Side-chain swaps in a minibinder for an archaeal glycosyl transferase domain

The target, a glycosyl transferase family 28 C-terminal domain-containing protein from a Candidatus Pacearchaeota archaeon: MIFVTVGTHPEQFDRLIKRIDEIAPEINEKIIIQRGFTNYIPKNCESFDFSPSLDKYYREARIVITQSATSLIEFILRYKKPVITVPRQKRFNEHINDHQVEFALFMEEKTGVKAILDVKELTAELLMNYKKIALVKKDNLKKLQNYFIRLFKILGNNRK

The starting binder, 64 residues long: MSEANPNADIDKLSPEEAEEQFRKLVYDHFRFLYTEEEIEKMYEKEFKGYSYEEIKKILKKFFQ

Modelled complex:
């Protein structure tokens, strides 16, 4: 099973859901999408808006496609399965800023997770064949900590 | 103002509500890396000194 989640951010992320829906007929595997607040309902995939827990979907998934937020860290550490991350972008009105883009690129560099900024790169071939499992090494724990400490200082306007 | 709107304006949060949301945001970023005790120590060291205005700016970047 392929599991896709856009998280629970209030902004629309139909760009991701529509792309998965578009390629779904080429994939002979069940696809389940958590839409969150996104209004678009896929035609070729099962979907739901919210669940009390995503654990059963993560456990059943062969591969996960997820937004580039804290759920990515949870998935990498707890489930150790293939994951592709697709960051929300300001230019598409998916987030108020590009912090998910910065985080996705940081995670790709530090863990080897596949980050995709342009959803045209999400192809049926990629989803059927991608098997890399991202790793959080001991040295990367400090880098993740420092990344978020610095991020919050910047966001809190610590530039005087 | 609507209490039922999950996207309520961050500027309408009280200082206590804003700090509670900020603490949750920090814990959500670290809960899979560290124990709750370790996060609490890091919060006291790195994050407790943020002002109400700084917290609102951060929350707006994540939730608005």
């Amino acid at each position: 099973m392929i599991f896709v989640t856009v998280g629970t951010h209030p902004e629309q992320f139909d760009r991701l859901i529509k792309r998965i829906d578009e390629i779904a007929p080429e994939i002979n595997e069940k696809i389940i999408i958590q839409r969150g607040f996104t209004n678009y309902i896929p035609k070729n995939c099962e979907s739901f808006d919210f669940s009390p827990s995503l654990d059963k979907y993560y456990r059943e998934a062969r591969i996960v496609i997820t937004q580039s937020a804290t759920s990515l860290i949870e998935f990498i550490l707890r489930y150790k399965k293939p994951v592709i991350t697709v960051p929300r972008q300001k230019r598409f009105n998916e987030h108020i800023n590009d912090h998910q883009v910065e985080f996705a690129l940081f995670m790709e560099e530090k863990t080897g997770v596949k980050a995709i900024l342009d959803v045209k790169e999400l192809t049926a071939e990629l989803l059927m064949n991608y098997k890399k499992i991202a790793l959080v090494k001991k040295d990367n724990l400090k880098k993740l900590q420092n990344y978020f400490i610095r991020l919050f200082k910047i966001l809190g306007n610590n530039r005087k | 103002m609507s209490e039922a709107n999950p996207n309520a304006d961050i500027d309408k949060l009280s200082p206590e509500e804003a700090e509670e949301q900020f603490r949750k945001l920090v814990y959500d970023h670290f809960r899979f890396l560290y124990t709750e005790e370790e996060i609490e120590k890091m919060y006291e060291k790195e994050f407790k000194g943020y002002s109400y205005e700084e917290i609102k700016k951060i929350l707006k970047k994540f939730f608005q």

The site centres on the target's helical stretch from Leu144 to Gly156, with another patch around Thr70 to Arg78 and a loop near Asn97. All three binder helices reach it, and several nonpolar side chains gather around target Phe152. Every structure and outcome here is predicted, and nothing has been measured.

Each step makes one or more swaps in the binder and is compared with the reference, the best design up to that point.

Q: What happens with aspartate in place of Glu54, in the binder's third helix?

A: The design ranks far lower, and the start remains the reference. Glu54 lies against target Gly156, but with aspartate the binder cannot be placed reliably. The charge is unchanged, so the shorter reach or aspartate's weaker taste for helices may be responsible.

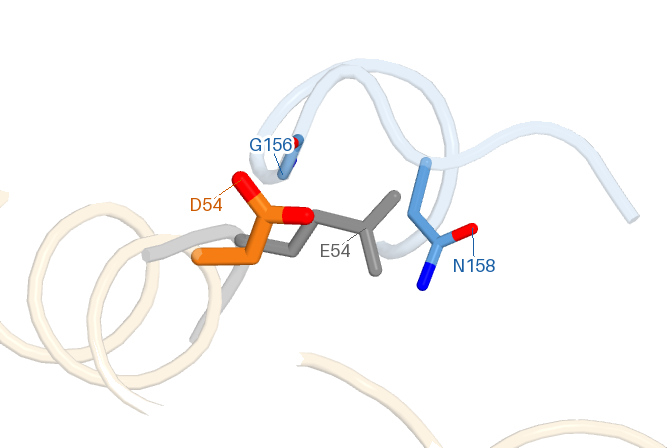
Aspartate in place of Glu54 near target Gly156 and Asn158, with the old side chain gray, the new one orange and the target's residues blue. Here and below, any dashes link polar atoms that lie close in one sampled model; the text goes by what most predictions agree on, which may be fewer bonds.

Q: What about threonine in place of Glu54, with glutamine in place of Ile58 a turn further on?

A: This pair ranks far lower too and is dropped. No dependable arrangement of the complex emerges. Ile58 normally covers target Phe152, Leu155 and Gly156, a greasy surface that may suit glutamine poorly, but either swap could be to blame.

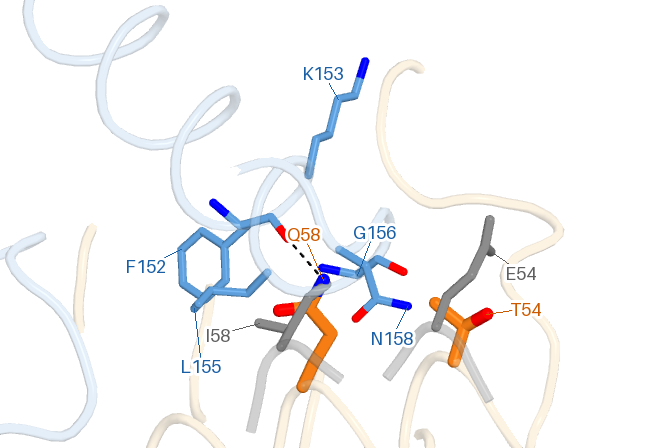
Threonine at 54 and glutamine at 58, with target Phe152, Leu155 and Gly156.

Q: How does the binder fare with tryptophan in place of loop residue Tyr50 and tyrosine in place of third-helix Lys61?

A: It ranks about level, so the reference stays. Tryptophan keeps the contact with target Phe152 and leans on Lys153, but gives up Tyr50's hydrogen bond to that residue's backbone. Tyr61 keeps target Leu155, trades Ile96 for His99 and touches Asn97 without the former backbone hydrogen bond. Gains and losses may cancel.

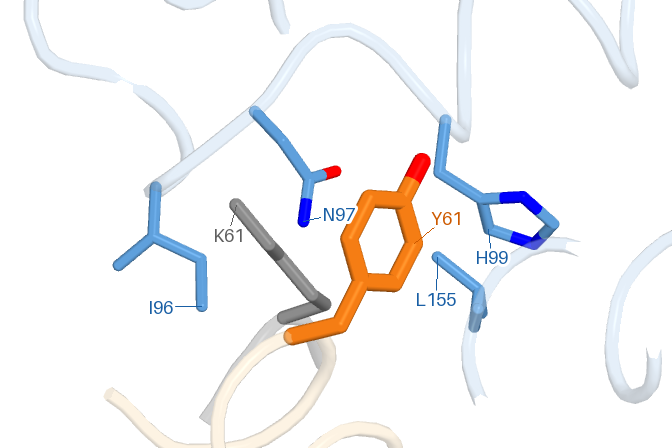
Tyrosine in place of Lys61, with target Ile96, Asn97, His99 and Leu155.

Q: What does arginine do in place of Lys57, in the third helix?

A: The design ranks higher and becomes the reference. Lysine only rests against target Asn157, whereas arginine hydrogen-bonds to the backbone of Gly156 and touches Arg159. Backbone carbonyls at a helix end are good partners for arginine, and that bond seems to outweigh the nearby positive charge of Arg159.

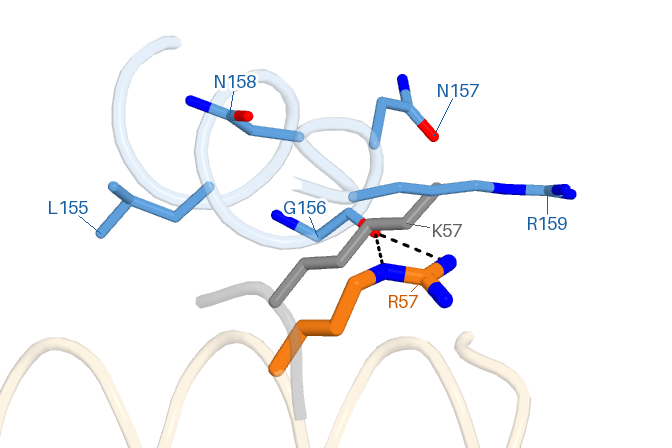
Arginine in place of Lys57, beside target Gly156, Asn157 and Arg159.

Q: What follows from arginine in place of Lys61 and tyrosine in place of Phe62, late in the same helix?

A: Together they rank far higher, and both enter the reference. Arg61 keeps lysine's contacts with target Ile96 and Leu155 and hydrogen-bonds to the backbone at Leu155 and Asn157, where lysine reaches Lys160. Its own backbone bonds to target Asn97 and His99.

Tyr62 keeps phenylalanine's contacts with target Phe152 and Leu155, adds His99 and hydrogen-bonds to the backbone of Thr70, while its main chain bonds to target His9 and His95. This polar network plausibly anchors the helix, though the step cannot divide the credit.

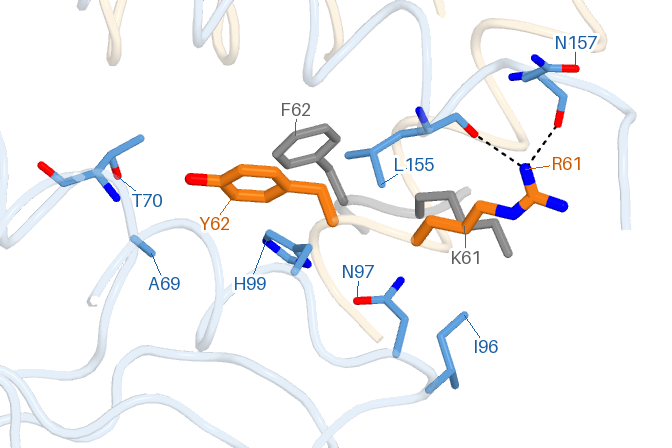
Arginine at 61 and tyrosine at 62, with target Thr70, Asn97, His99, Leu155 and Asn157.

Q: How about arginine in place of Leu33, in the loop after the first helix, and serine in place of Phe63, near the chain's end?

A: The result ranks far lower, and neither is kept. Leu33 nestles against target Leu77 and Leu144, while arginine leaves both and meets Leu141. Ser63 hydrogen-bonds to target His9 and Gln100, where phenylalanine only grazes the surface. Putting a charge among leucines is a likely cost, but serine may also hurt despite its new bonds.

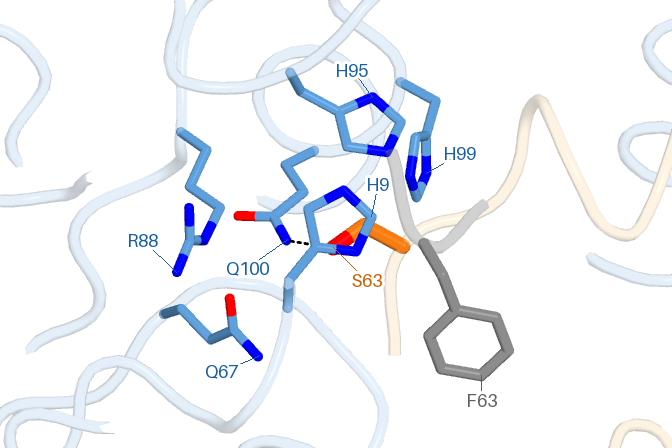
Serine in place of Phe63, with target His9, His95, His99 and Gln100.

Q: What comes of glutamine in place of Asn7, in the opening loop, and leucine in place of Ile58?

A: The design ranks lower and is set aside. Asn7 touches target Pro10 and Phe37, but glutamine only brushes Phe37. Leu58 keeps target Phe152 and Leu155 and adds a main-chain hydrogen bond with Leu155, while losing Gly156. Either loss could matter.

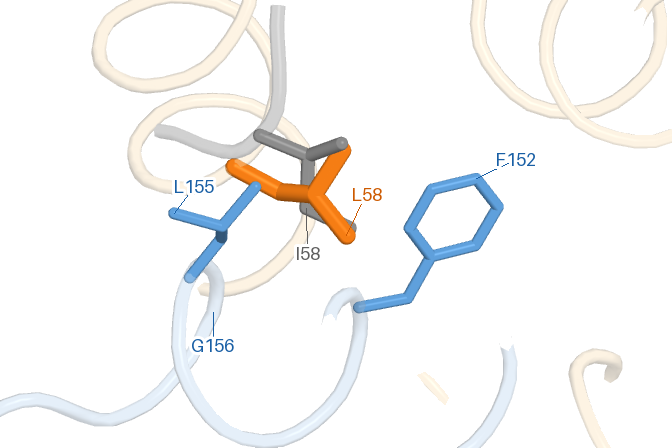
Leucine in place of Ile58, with target Phe152, Leu155 and Gly156.

Q: What is the effect of histidine in place of Glu54?

A: It ranks lower, so glutamate stays. Glu54 now hardly reaches target Gly156, while histidine sits against it and hydrogen-bonds to its backbone. Meanwhile binder Tyr50 loses its hold on target Lys153. The contacts give no clear explanation, and glutamate may matter more for the binder's own helix.

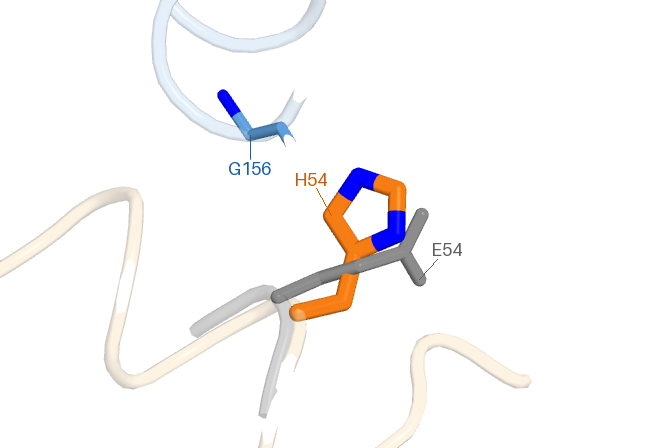
Histidine in place of Glu54, next to target Gly156.

Q: And leucine in place of Tyr34, in the loop after the first helix?

A: This ranks higher and gives a new reference. Leucine still touches target Gln145 but cannot make tyrosine's hydrogen bond to it. Next door, binder Leu33 gains target Gln145 and Phe148, and binder Met42 shifts from Gln145 to Ile149. The smaller side chain may let the loop settle closer, repaying the lost bond.

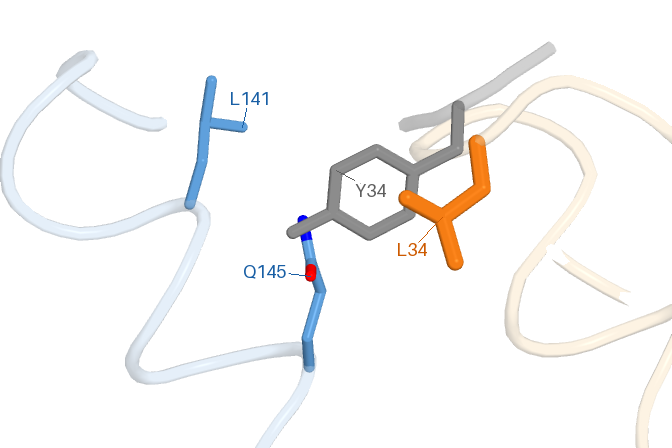
Leucine in place of Tyr34, with target Leu141 and Gln145.

Q: What happens with alanine in place of Tyr62?

A: The design ranks lower, and tyrosine is retained. Its ring sits among target His99, Leu151, Phe152 and Leu155, whereas alanine merely skims His95 and Leu155. The backbone bonds to target His9 and His95 also go. A methyl group probably leaves this space underfilled.

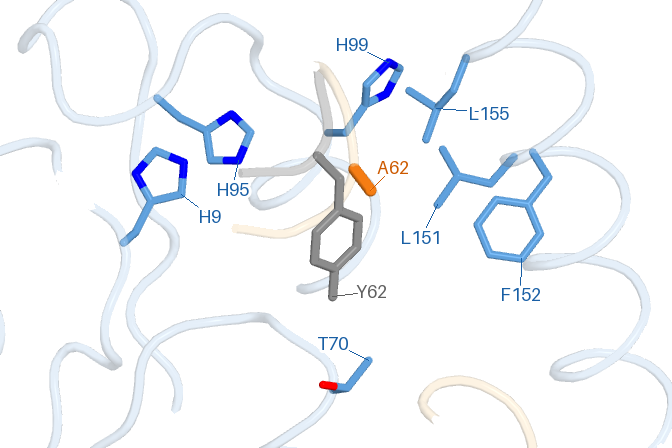
Alanine in place of Tyr62, with target His99, Leu151, Phe152 and Leu155.

Q: How does valine do in place of Phe32, just past the first helix?

A: It ranks far lower and is discarded. Phe32 spreads across target Glu74, Leu77 and Arg78, while valine reaches only Ile73 and Glu74. Binder Arg31 loses its salt bridge to Glu74, and binder Leu33 loses Leu77. A broad ring seems better suited to covering the leucine and the long stems of its charged neighbours.

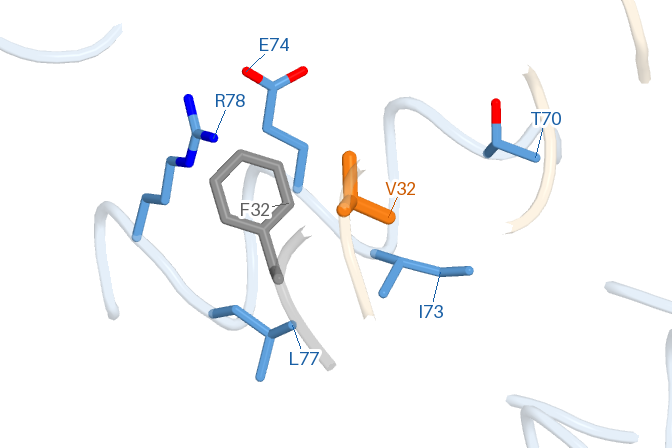
Valine in place of Phe32, with target Ile73, Glu74, Leu77 and Arg78.

Q: What about glutamate in place of Asp28, in the first helix?

A: Glutamate ranks lower, leaving the reference as it is. Aspartate rests on target Thr70, which the longer side chain scarcely meets. Binder His29, Arg31 and Phe32 also lose contacts with target Ile73, Glu74 and Leu77, respectively. With the charge unchanged, length is the likelier problem.

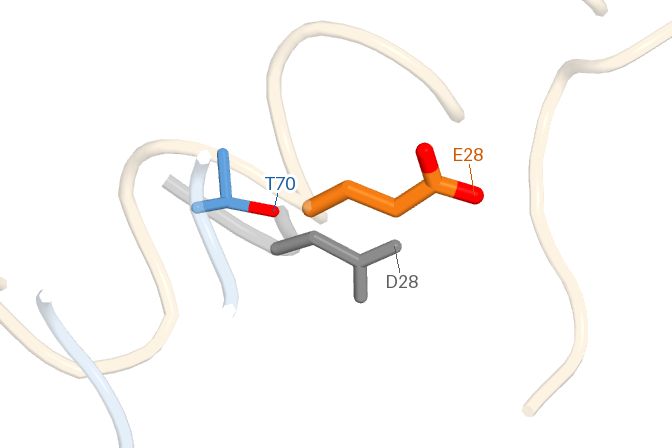
Glutamate in place of Asp28, near target Thr70.

Q: What does glutamine do in place of Met42, in the second helix?

A: The design ranks lower, so methionine remains. It lies against target Ile149, while glutamine makes only glancing contact. The two are similar in length, which suggests that a polar amide is a poorer partner for isoleucine.

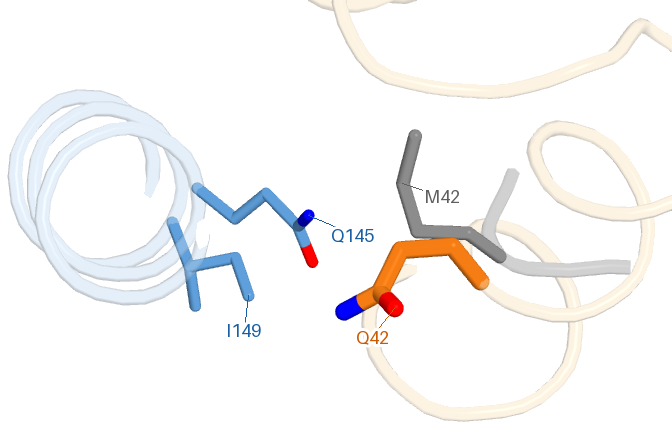
Glutamine in place of Met42, with target Gln145 and Ile149.

Q: What follows from aspartate in place of Arg31, at the end of the first helix?

A: It ranks far lower and is not carried forward. Arg31 forms a salt bridge with target Glu74, despite lying near Arg78. Aspartate finds no lasting partner, and binder Leu33 loses target Leu77. Reversing the charge removes the bridge and may also repel Glu74.

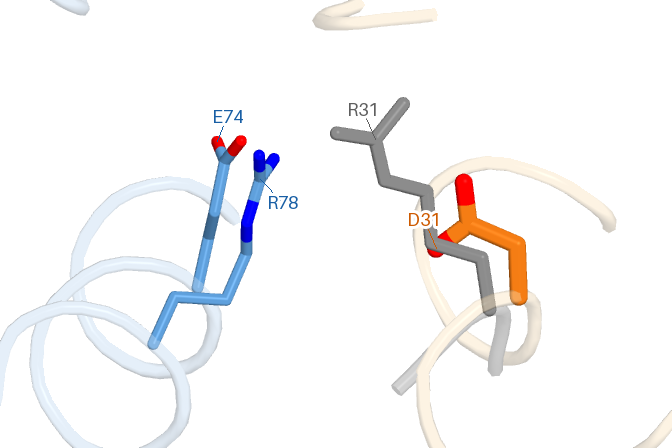
Aspartate in place of Arg31, with target Glu74 and Arg78.

Q: How does the binder fare with threonine in place of Phe63?

A: Far lower is where it ranks, and phenylalanine stays. The ring touches target His9, while threonine holds no consistent contact. Binder Phe32 and Leu33 both lose target Leu77. So small a local contact hardly explains so large a drop, and the ring may help position the binder as a whole. Serine here could likewise have contributed to the earlier fall.

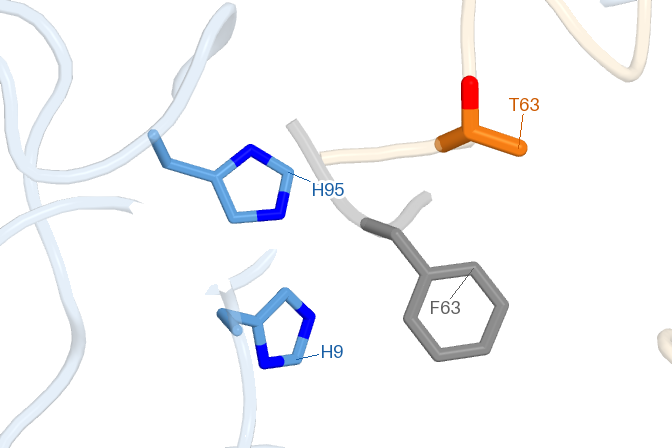
Threonine in place of Phe63, with target His9 and His95.

Q: And valine in place of Ile58?

A: The two rank about the same, and the reference keeps isoleucine. Valine holds on to target Leu155 but falls short of Phe152 and Gly156. Those contacts appear dispensable here, perhaps because other binder residues already surround Phe152.

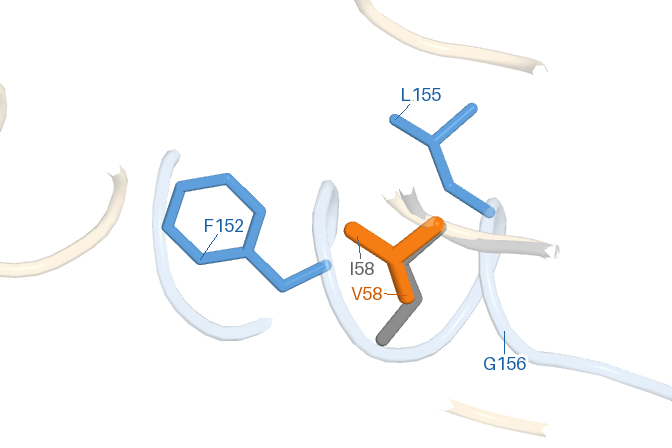
Valine in place of Ile58, with target Phe152, Leu155 and Gly156.

Q: What happens with lysine in place of Arg61, restoring the starting residue?

A: The design ranks far lower, so arginine is kept. Lysine still touches target Leu155 and retains the hydrogen bonds with Asn97 and Asn157. Those with target His99 and the backbone of Leu155 and Lys160 disappear. Charge alone is evidently not enough, and arginine's forked tip probably helps by bridging several carbonyls. This isolates the value of Arg61, at least alongside Tyr62.

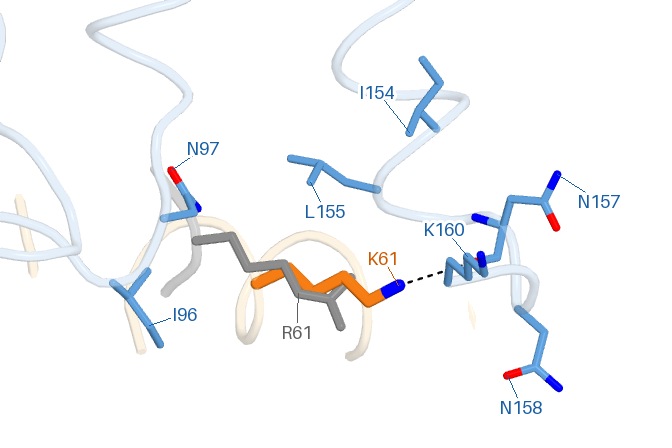
Lysine in place of Arg61, with target Asn97, Leu155, Asn157 and Lys160.

The best design carries leucine in place of Tyr34, arginine in place of Lys57 and Lys61, and tyrosine in place of Phe62. It ranks far higher than the start, and its interface is predicted with confidence.

Its sequence: MSEANPNADIDKLSPEEAEEQFRKLVYDHFRFLLTEEEIEKMYEKEFKGYSYEEIKRILKRYFQ

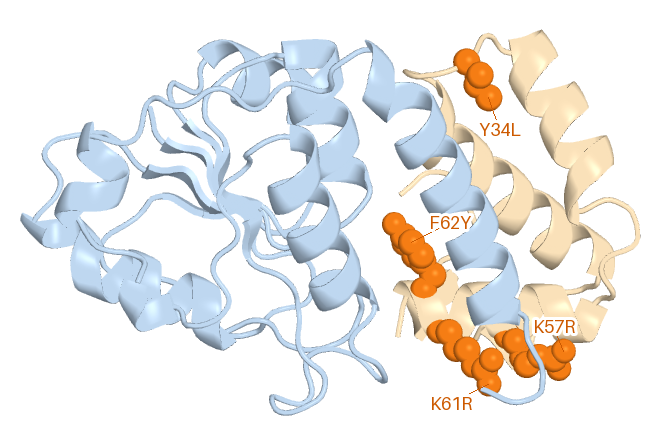
The whole final complex, with the target pale blue, the binder pale orange and the side chains that differ from the start as orange spheres.

For this target, the predictions favor nonpolar cover over Phe148, Ile149, Phe152 and Leu155. Binder Phe22, Leu25, Val26, His29, Phe30 and Phe47 supply much of it, though none is varied here. It is completed by methionine at 42, isoleucine or valine at 58 and a large ring at 62. At 34, leucine is preferred to tyrosine.

Around that core, they favor arginine at binder positions 57 and 61, bonding to the target backbone from Leu155 onward. The target patch from Thr70 to Arg78 suits a short aspartate at 28, a positive charge at 31 and a broad ring at 32, with leucine at 33 also worth keeping. Glu54 and Phe63 are best retained despite their modest contacts.

The changes to avoid are small side chains in place of the rings at 32, 62 and 63, a negative charge facing target Glu74, a polar group against target Ile149 and lysine at 61. An added hydrogen bond does not by itself promise better predicted binding.